Designing a nanobody against a bacterial pyrophosphokinase

A surface that mixes acidic and basic side chains with exposed backbone and greasy patches poses an awkward problem. Covering it displaces water, so a binder must offer new partners to the polar groups while also fitting the nonpolar ones. Our site is such a surface, on bacterial 2-amino-4-hydroxy-6-hydroxymethyldihydropteridine pyrophosphokinase, an enzyme of folate synthesis.

The target sequence is: MATACIGIGSNLGDRQAYCMDAIERLRAAGCVILKISSFIETEPWGLTDQPPFLNGAVLVETVLPPHDLLKLLLSVESSLGRIRTKPWGPRCIDLDILLYDSTVVESSELTIPHPLLHTRAFALEPLAEIVPDAVHPLLNKTIRELFREVHQ

The starting nanobody is: QVKLEESGGGSVQAGGSLRLSCAASGHSILDFVVGWFRQVPGKEREGVARIYPEVGRTWYADSVRDRFTISQDNAKNTVYLQMNSLKLEDTAIYYCTLKPSWRNKFILEDFVWGQGTQVTVSS

Modelled complex:
């Protein structure tokens, strides 16, 4: 049994409904939903000219190892109708593993902790709401500390 | 739109070295994860190395670890792959790739691909 922080984003369609449907599908697949953040509206990160995102985070317990959790997240995205016709375009749902206990993963498919977590307010703000005292295993700082740093 | 200019391929004897370059224009490499995949004819593309230029975090495939080094020059908006101690099995087409940096799931459809650079290692 492990604890994972999953980032949730949507900038297409009924964004709130997509985010909540994604959480329900994680629960239906055996994840225990421990905490759900508020969802905040943010500007698209990286490449612009897209609708605004709703971004949130969820804390789950899971028996799935990181790569199997990745497969579940991809399956949930697909089941909600995410179509990858345009790289970097708007999408109904994004699910990303931000943290997985204190584990560091470096593989062809996955990097954990999320390599940009400490630089992105749209991920840190929801995490600070639900897991402010969680420690980034590579930076040895709490989510609260990291959030304060990007806000300055 | 982002554009990729690749260079540095060619033929080399086993044990030799090559340096691949991937220059981006249109957007800063700091907004992306940048790396290389390679493909042997008849096989699927495989990841070789990647870097997150904003934070310096890297990954290497086991088959190239300790022989290849990925690096960046932000002033030139360029990423390099230094390939040392080249082996016959390193012969492939090498594709520079990039995708927006936030997604740490590496799905081939999310990448912009360079045209590919042939690397041939001979005995």
């Amino acid at each position: 049994m492990a604890t994972a922080c999953i980032g949730i984003g949507s900038n297409l369609g009924d964004r709130q409904a997509y985010c909540m449907d994604a959480i329900e599908r994680l629960r239906a697949a055996g994840c225990v939903i421990l905490k759900i953040s508020s969802f905040i509206e943010t500007e698209p990160w990286g490449l612009t000219d897209q609708p605004p995102f709703l971004n949130g985070a969820v804390l789950v317990e899971t028996v799935l190892p990181p790569h199997d959790l990745l497969k579940l997240l991809l399956s949930v995205e697909s089941s909600l109708g995410r179509i990858r016709t345009k790289p970097w375009g708007p999408r109904c749902i994004d699910l990303d593993i931000l943290l997985y206990d204190s584990t560091v993963v470096e593989s062809s498919e996955l990097t954990i902790p999320h390599p940009l977590l400490h630089t992105r307010a749209f991920a840190l703000e929801p995490l600070a709401e639900i897991v402010p005292d969680a420690v980034h295993p590579l930076l040895n700082k709490t989510i609260r500390e990291l959030f304060r740093e990007v806000h300055q | 739109q982002v554009k990729l200019e690749e260079s540095g391929g060619g033929s080399v004897q086993a044990g030799g070295s090559l340096r691949l370059s991937c220059a981006a224009s249109g957007h800063s490499i700091l907004d992306f994860v940048v790396g290389w995949f390679r493909q042997v004819p008849g096989k699927e593309r495989e990841g070789v190395a990647r870097i997150y230029p904003e934070v310096g975090r890297t990954w290497y495939a086991d088959s190239v670890r300790d022989r290849f080094t990925i690096s960046q020059d932000n002033a030139k908006n360029t990423v390099y792959l230094q390939m040392n101690s080249l082996k016959l099995e390193d012969t492939a087409i090498y594709y520079c790739t990039l995708k927006p940096s936030w997604r740490n799931k590496f799905i081939l459809e999310d990448f912009v691909w360079g045209q590919g650079t042939q690397v041939t290692v001979s005995s």

All structures and effects on binding here come from computation, not experiment. Residues are numbered sequentially along each chain, without an antibody numbering scheme. Mutations are always in the nanobody, whose binding loops are CDR1, CDR2 and CDR3, and target residues are labelled as such. Each mutant is compared with the template, the best design so far.

The first mutant combines Arg50Thr in CDR2 with Phe106Leu in CDR3 and is predicted to bind worse. Arg50 hydrogen bonds to target Thr111 and the backbone of target Ser107 and Ser108, whereas the short threonine finds no lasting partner. Leu106 keeps the backbone bond to target Glu109 but loses contact with target Leu110. The missing arginine bonds are a plausible cause, though neither mutation is tested alone.

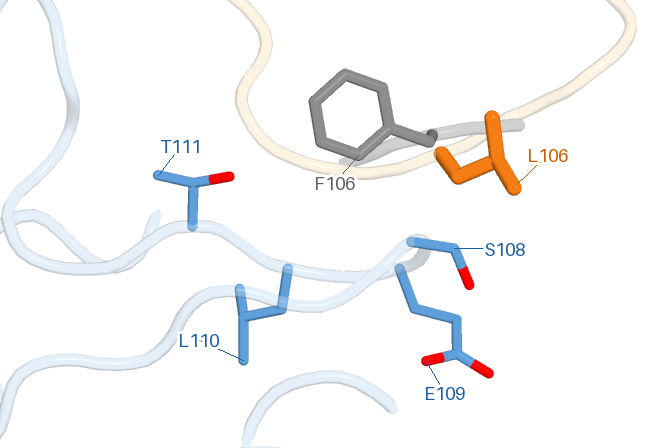
Phe106Leu beside target Glu109 and Leu110, with the old side chain gray, the new one orange and target residues blue. Throughout, dashed lines are the polar contacts of just the one model drawn; a bond that most other predictions lack is treated as absent in the text.

With Tyr52Lys in CDR2 and Arg103Met in CDR3, the modelled interaction gets much weaker. Tyr52 lies against target Pro115 and Leu116, while lysine offers only a hydrogen bond to that proline's backbone. Met103 escapes the like charges of target Arg82 and Arg91 and touches target Trp88, but gives up a salt bridge to target Asp94. Binder Glu54 also loses its bridge to target Arg120. Together, these losses seem to outweigh the gains.

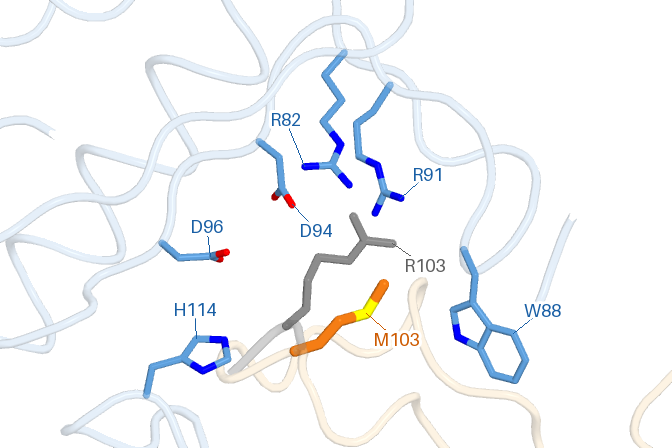
Arg103Met amid target Arg82, Trp88, Arg91 and Asp94.

Pro100Ala and Asp110Ser, both in CDR3, leave predicted binding about the same. Alanine loses the proline's contact with target Trp88. Serine loses the aspartate's salt bridge to target Arg84 and its backbone hydrogen bond to target Trp88. The contacts alone would suggest a penalty, so these particular interactions may be worth little.

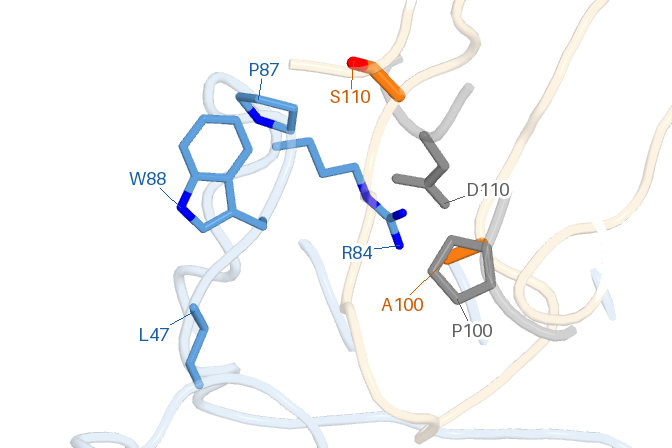
Asp110Ser and Pro100Ala with target Leu47, Arg84, Pro87 and Trp88.

The mutant carrying Tyr52Gln and Arg57His in CDR2, plus Pro100His, is expected to bind about as well as the template. Gln52 keeps target Leu116 but lets go of target Pro115. His57 replaces a salt bridge to target Glu106 with a hydrogen bond and drops the bonds to the backbone of target Ile112 and Pro113. His100, meanwhile, reaches target Trp45 and Leu47, which may offset those losses.

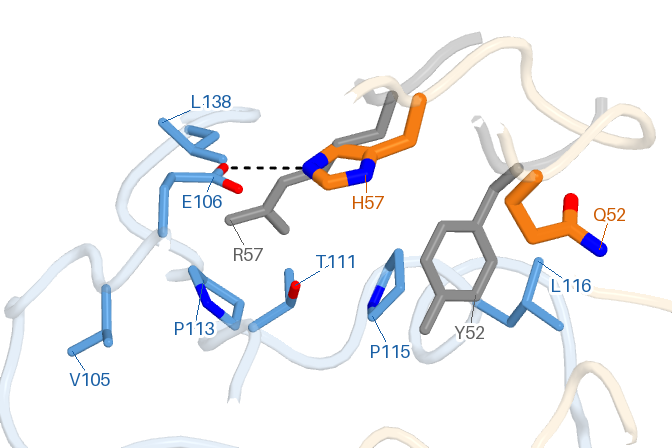
Arg57His and Tyr52Gln near target Glu106, Thr111, Pro115 and Leu116.

Pairing Glu54Tyr in CDR2 with Lys105Met in CDR3 is computed to be roughly neutral. Tyr54 trades the salt bridge to target Arg120 for contact with target Thr119. Met105 gives up bridges to target Glu77 and Asp96 but still rests against target Leu70 and Leu74. Burying a charge costs hydration, so the lysine's bridges may bring little net benefit, while methionine can mimic its hydrocarbon stem.

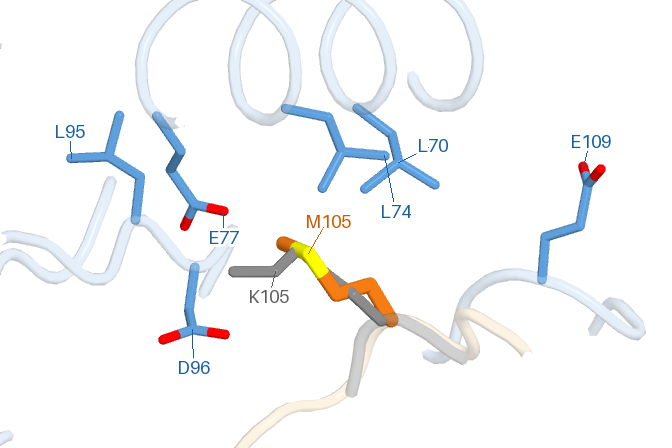
Lys105Met among target Leu70, Leu74, Glu77 and Asp96.

Arg50Glu and Thr58Ile in CDR2, together with Leu98Trp in CDR3, are predicted to diminish binding greatly. In the template, Arg50 donates hydrogen bonds, Thr58 grazes target Glu106, and binder Leu98 meets target Trp88. The mutant cannot be placed reliably on the target, so its contacts are unknown. A carboxylate facing backbone oxygens could be repelled, and tryptophan could be too bulky, but both ideas are conjecture.

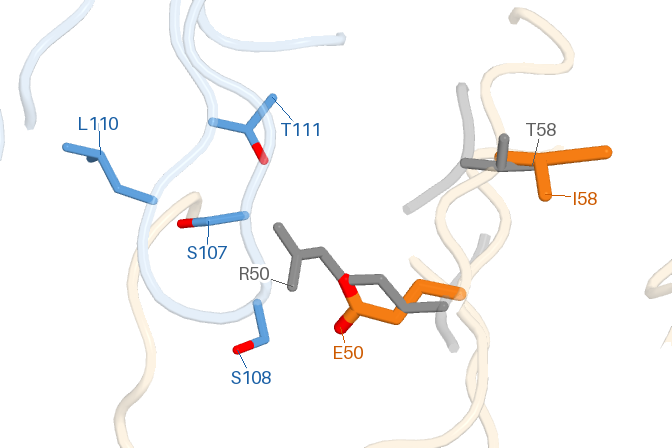
Arg50Glu and Thr58Ile with target Ser107, Ser108 and Thr111.

Val55Ala in CDR2 with Pro100Asn is expected to make a weaker binder. Valine fits against target Leu116 and His118, whereas alanine hardly reaches the leucine, and binder Arg57 also slips off target Thr111. Asn100 retains target Trp88 and adds target Trp45. Thinner packing in CDR2 is a reasonable explanation, although the asparagine may carry a cost of its own.

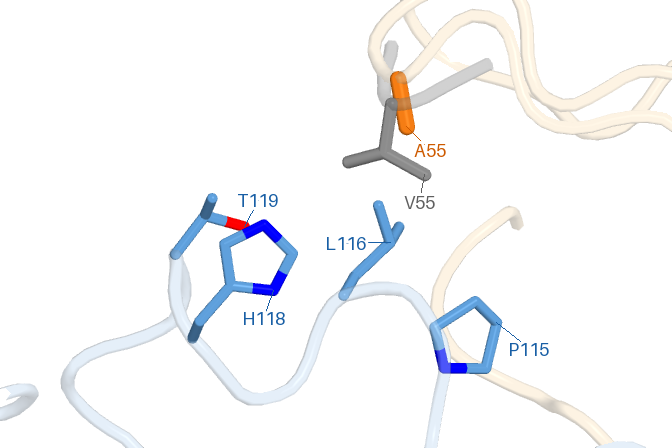
Val55Ala beside target Pro115, Leu116 and His118.

After Arg57Asn and the CDR3 mutation Ile107Leu, the modelled interaction is essentially unchanged. Leucine touches target Leu74 just as isoleucine does. Asn57 keeps only the contact with target Pro115, shedding the arginine's salt bridge and its bonds to the target backbone. As with His57, an impressive-looking network appears to be replaceable.

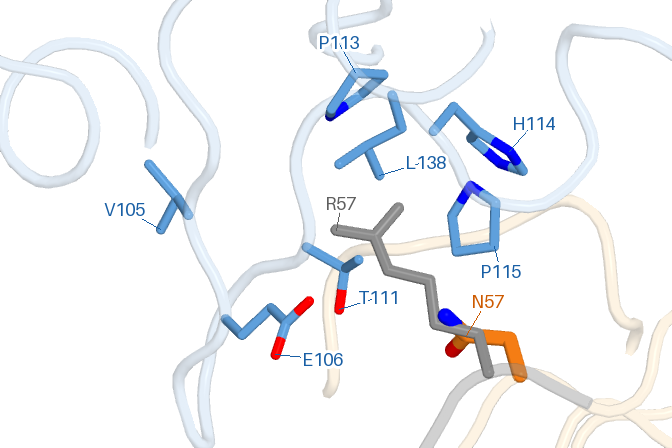
Arg57Asn near target Glu106, Pro113 and Pro115.

The CDR3 mutant with Ser101Phe, Trp102Lys and Asn104Ser is predicted to bind far worse. In the template, Trp102 nestles among target Leu98, His114, Leu116, Arg120, Phe122 and Ala123 and hydrogen bonds to target Asp96. Ser101 bonds to target Arg120, and Asn104 to the backbone of target Ile97 and Thr111. No trustworthy bound structure emerges for the mutant. Lysine is probably a poor substitute for a broad ring in that largely nonpolar pocket, but the other mutations may share the blame.

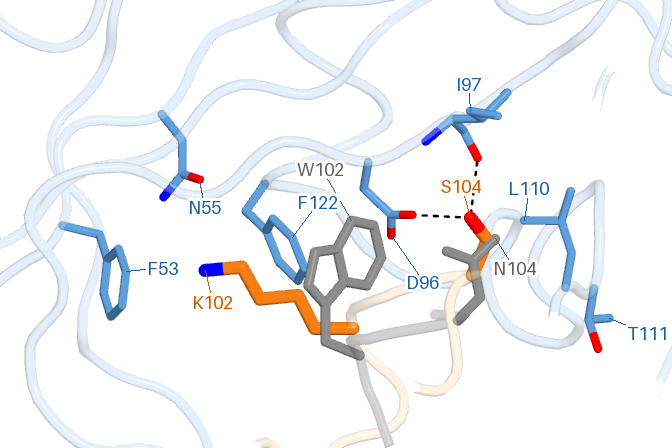
Trp102Lys and Asn104Ser with target Asp96, Ile97, Thr111 and Phe122.

Ile107Val with Asp110Glu is predicted to boost binding. Valine preserves the contact with target Leu74. Glutamate, one methylene longer than aspartate, keeps the salt bridge to target Arg84 and also reaches target Arg82. Elsewhere, binder Asn104 gains a backbone bond to target Thr111, and binder Arg103 no longer sits close to target Arg91. Better charge pairing is a likely contributor. This mutant becomes the template.

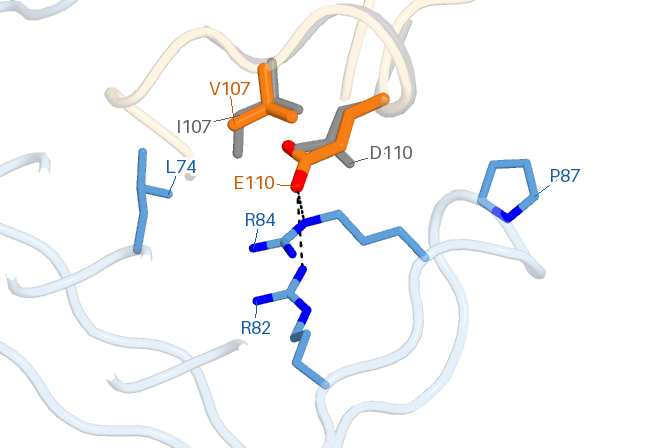
Asp110Glu and Ile107Val with target Leu74, Arg82 and Arg84.

Combining Val33Ala in CDR1 with Pro100Asp and Ser101Ala is computed to be favorable. Asp100 stays against target Trp88 and forms a salt bridge to target Arg91, which alanine, histidine and asparagine do not make. Ala101 settles on target Leu116, which serine only brushes in this template, and position 33 has no persistent contact in either form. The new charge pair is an attractive explanation, though it is not isolated. All three mutations carry forward.

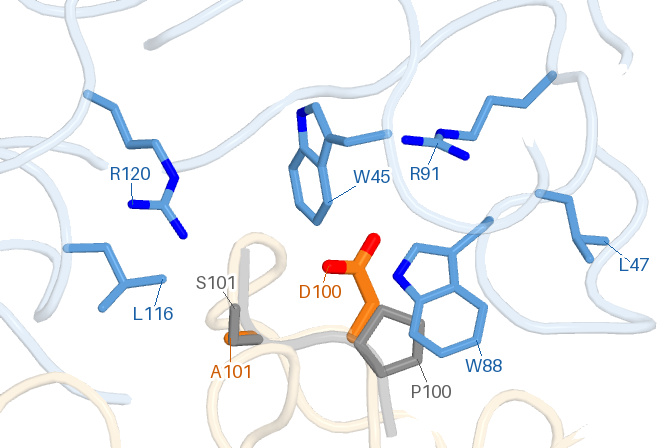
Pro100Asp and Ser101Ala near target Trp88, Arg91 and Leu116.

When Arg57Lys, the nearby Trp59Thr and Glu110Ser are introduced, the modelled interaction gets weaker. Lysine preserves the bridge to target Glu106 but not the bonds to the target backbone. Trp59 spans target Glu106, Ser107 and Ser108, while threonine covers only the glutamate. Ser110 abandons target Arg82 and Arg84. Since position 57 tolerates other replacements, the lost ring and acid are the likelier causes.

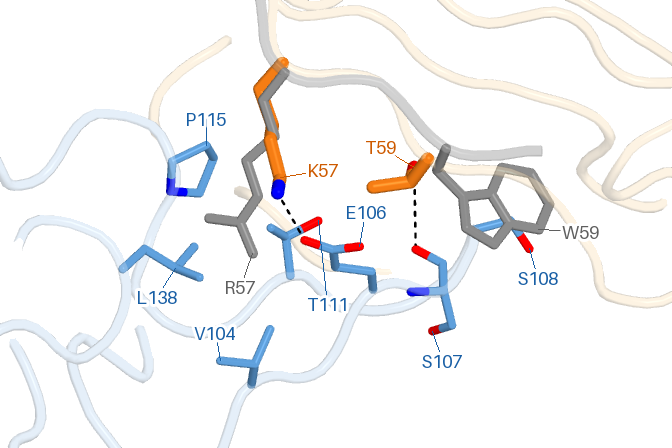
Arg57Lys and Trp59Thr beside target Glu106, Ser107, Ser108 and Pro115.

Phe106Tyr, Glu109Leu and Val112Leu, all in CDR3, make no appreciable difference to predicted binding. Tyr106 retains the backbone bond to target Glu109 and adds a hydrogen bond to target Thr111. Binder position 109 stays at the fringe of the interface, and position 112 shifts from target Pro87 to target Trp88. The added hydrogen bond may merely replace one to water.

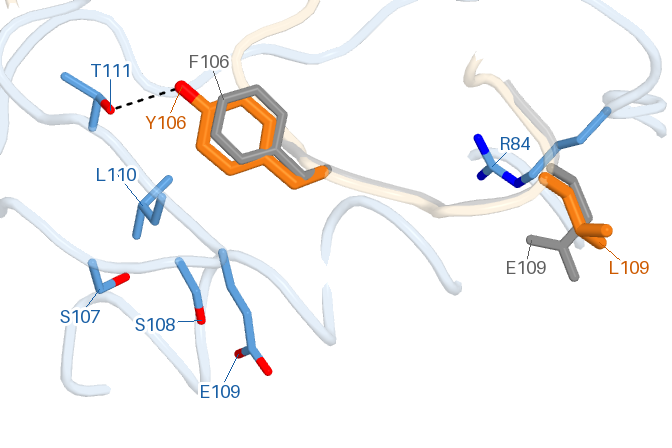
Phe106Tyr and Glu109Leu with target Arg84, Glu109 and Thr111.

A mutant with Trp59Phe and Phe106His is expected to bind much like the template. Phe59 covers the same stretch as tryptophan, target Glu106 to Ser108. His106 behaves like tyrosine, keeping the backbone pairing and bonding to target Thr111. Both positions seem to accept more than one kind of flat ring.

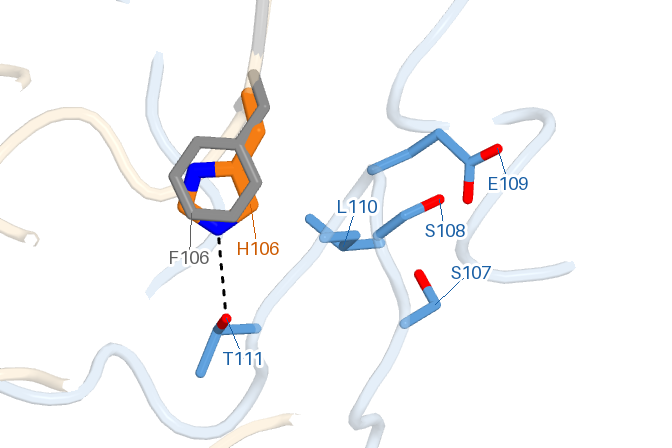
Phe106His alongside target Ser108, Glu109, Leu110 and Thr111.

Phe32Met in CDR1 with Trp59Gln is computed to be strongly unfavorable. Methionine maintains the phenylalanine's contact with target Trp88. Gln59, however, leaves target Glu106 to Ser108 for target Thr111, and binder Phe106 loses its backbone bond to target Glu109. Read alongside the threonine and phenylalanine mutants, this suggests that a ring at 59 helps seat the nanobody, although Met32 may also contribute to the drop.

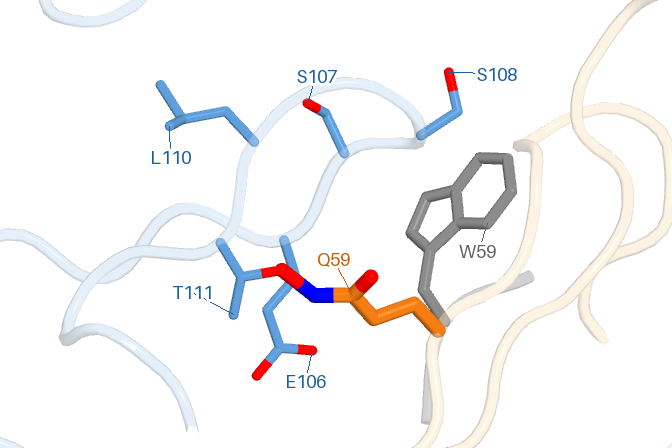
Trp59Gln near target Glu106, Ser107, Ser108 and Thr111.

With Lys99Arg and Phe111Ala in CDR3, the nanobody is predicted to bind better. Neither original residue holds a stable contact. Arg99 only skims target Pro87, but the backbone of Ala111 now hydrogen bonds to target Lys86. CDR2 adjusts too: Arg50 bridges to target Glu106, Tyr52 meets target Thr111, and Val55 meets target Pro115. The benefit may be largely indirect, arising from how CDR3 sits. Both mutations join the template.

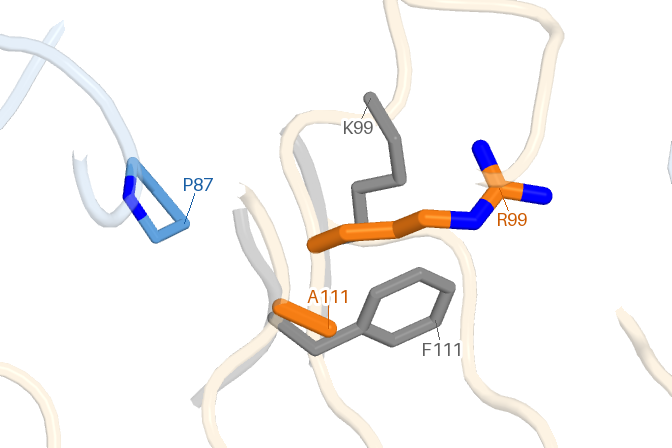
Phe111Ala and Lys99Arg with target Pro87.

Arg57Val plus Asp100Tyr is predicted to diminish binding. Valine keeps none of the arginine's contacts, whereas histidine, asparagine and lysine all stay in touch with the target. Tyr100 spreads across target Trp45, Leu47 and Trp88 but forfeits the salt bridge to target Arg91. The extra packing apparently fails to repay the lost polar interactions.

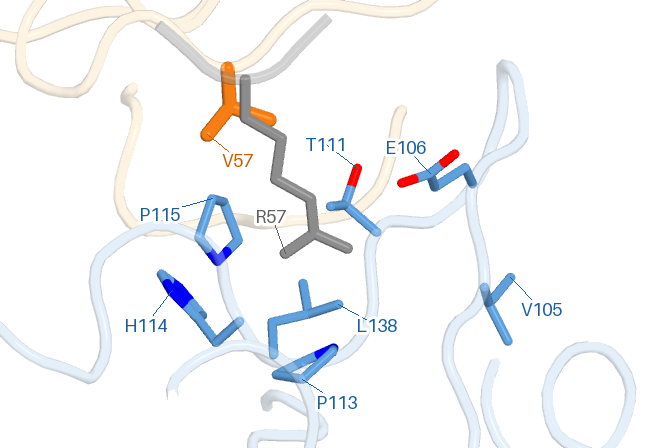
Arg57Val near target Glu106, Thr111 and Pro113.

Gly26Tyr in CDR1 with Asn104His is expected to give a weaker binder. Position 26 has no settled contact before or after. His104 lies against target Asp96, Ile97 and His114 but lacks the asparagine's hydrogen bonds to the backbone of target Ile97 and Thr111. A compact amide probably matches those backbone groups in a way the ring cannot.

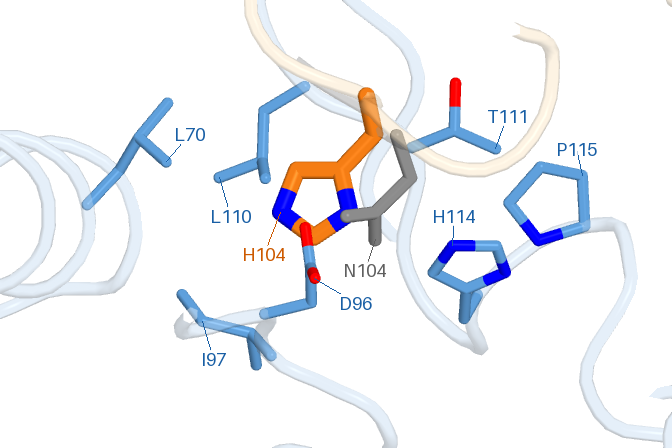
Asn104His among target Asp96, Ile97, Thr111 and His114.

The best design overall is therefore the template carrying Val33Ala, Lys99Arg, Pro100Asp, Ser101Ala, Ile107Val, Asp110Glu and Phe111Ala. It is predicted to bind far better than the starting nanobody, and its interface is modelled with confidence.

Its sequence is: QVKLEESGGGSVQAGGSLRLSCAASGHSILDFAVGWFRQVPGKEREGVARIYPEVGRTWYADSVRDRFTISQDNAKNTVYLQMNSLKLEDTAIYYCTLRDAWRNKFVLEEAVWGQGTQVTVSS

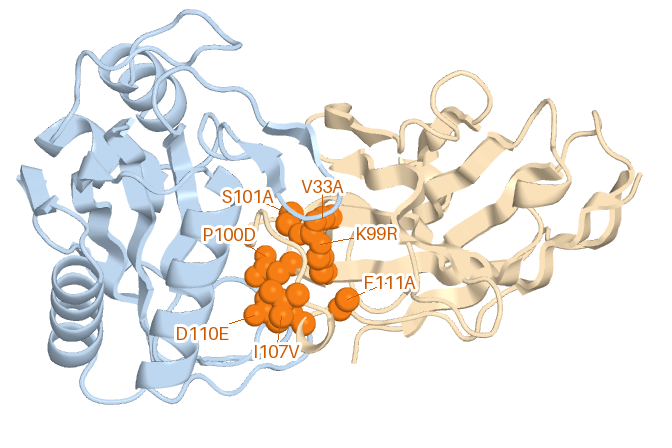
The final complex, with the target pale blue, the binder pale orange and side chains that differ from the start as orange spheres.

For this target, the predictions favor a CDR3 that keeps Trp102 in its pocket, Asn104 against the target backbone and Arg103 beside target Asp94. They also favor acids facing the target's arginines, with Asp100 at target Arg91 and the longer Glu110 reaching target Arg82 and Arg84, as well as Ala111 paired with Arg99. In CDR2 they favor Arg50 as a hydrogen bond donor, an aromatic ring at 59 and valine's nonpolar bulk at 55. Because the mutations come in groups, each assignment is an inference.

Binder positions 54, 57, 105, 106 and 107 appear to allow some variation, although simply adding contacts does not reliably improve predicted binding. The predictions argue against a short or acidic residue at 50, a nonaromatic polar residue at 59, lysine at 52 combined with a neutral 103, removal of the acids once they are paired as above, and disturbance of Trp102 or Asn104.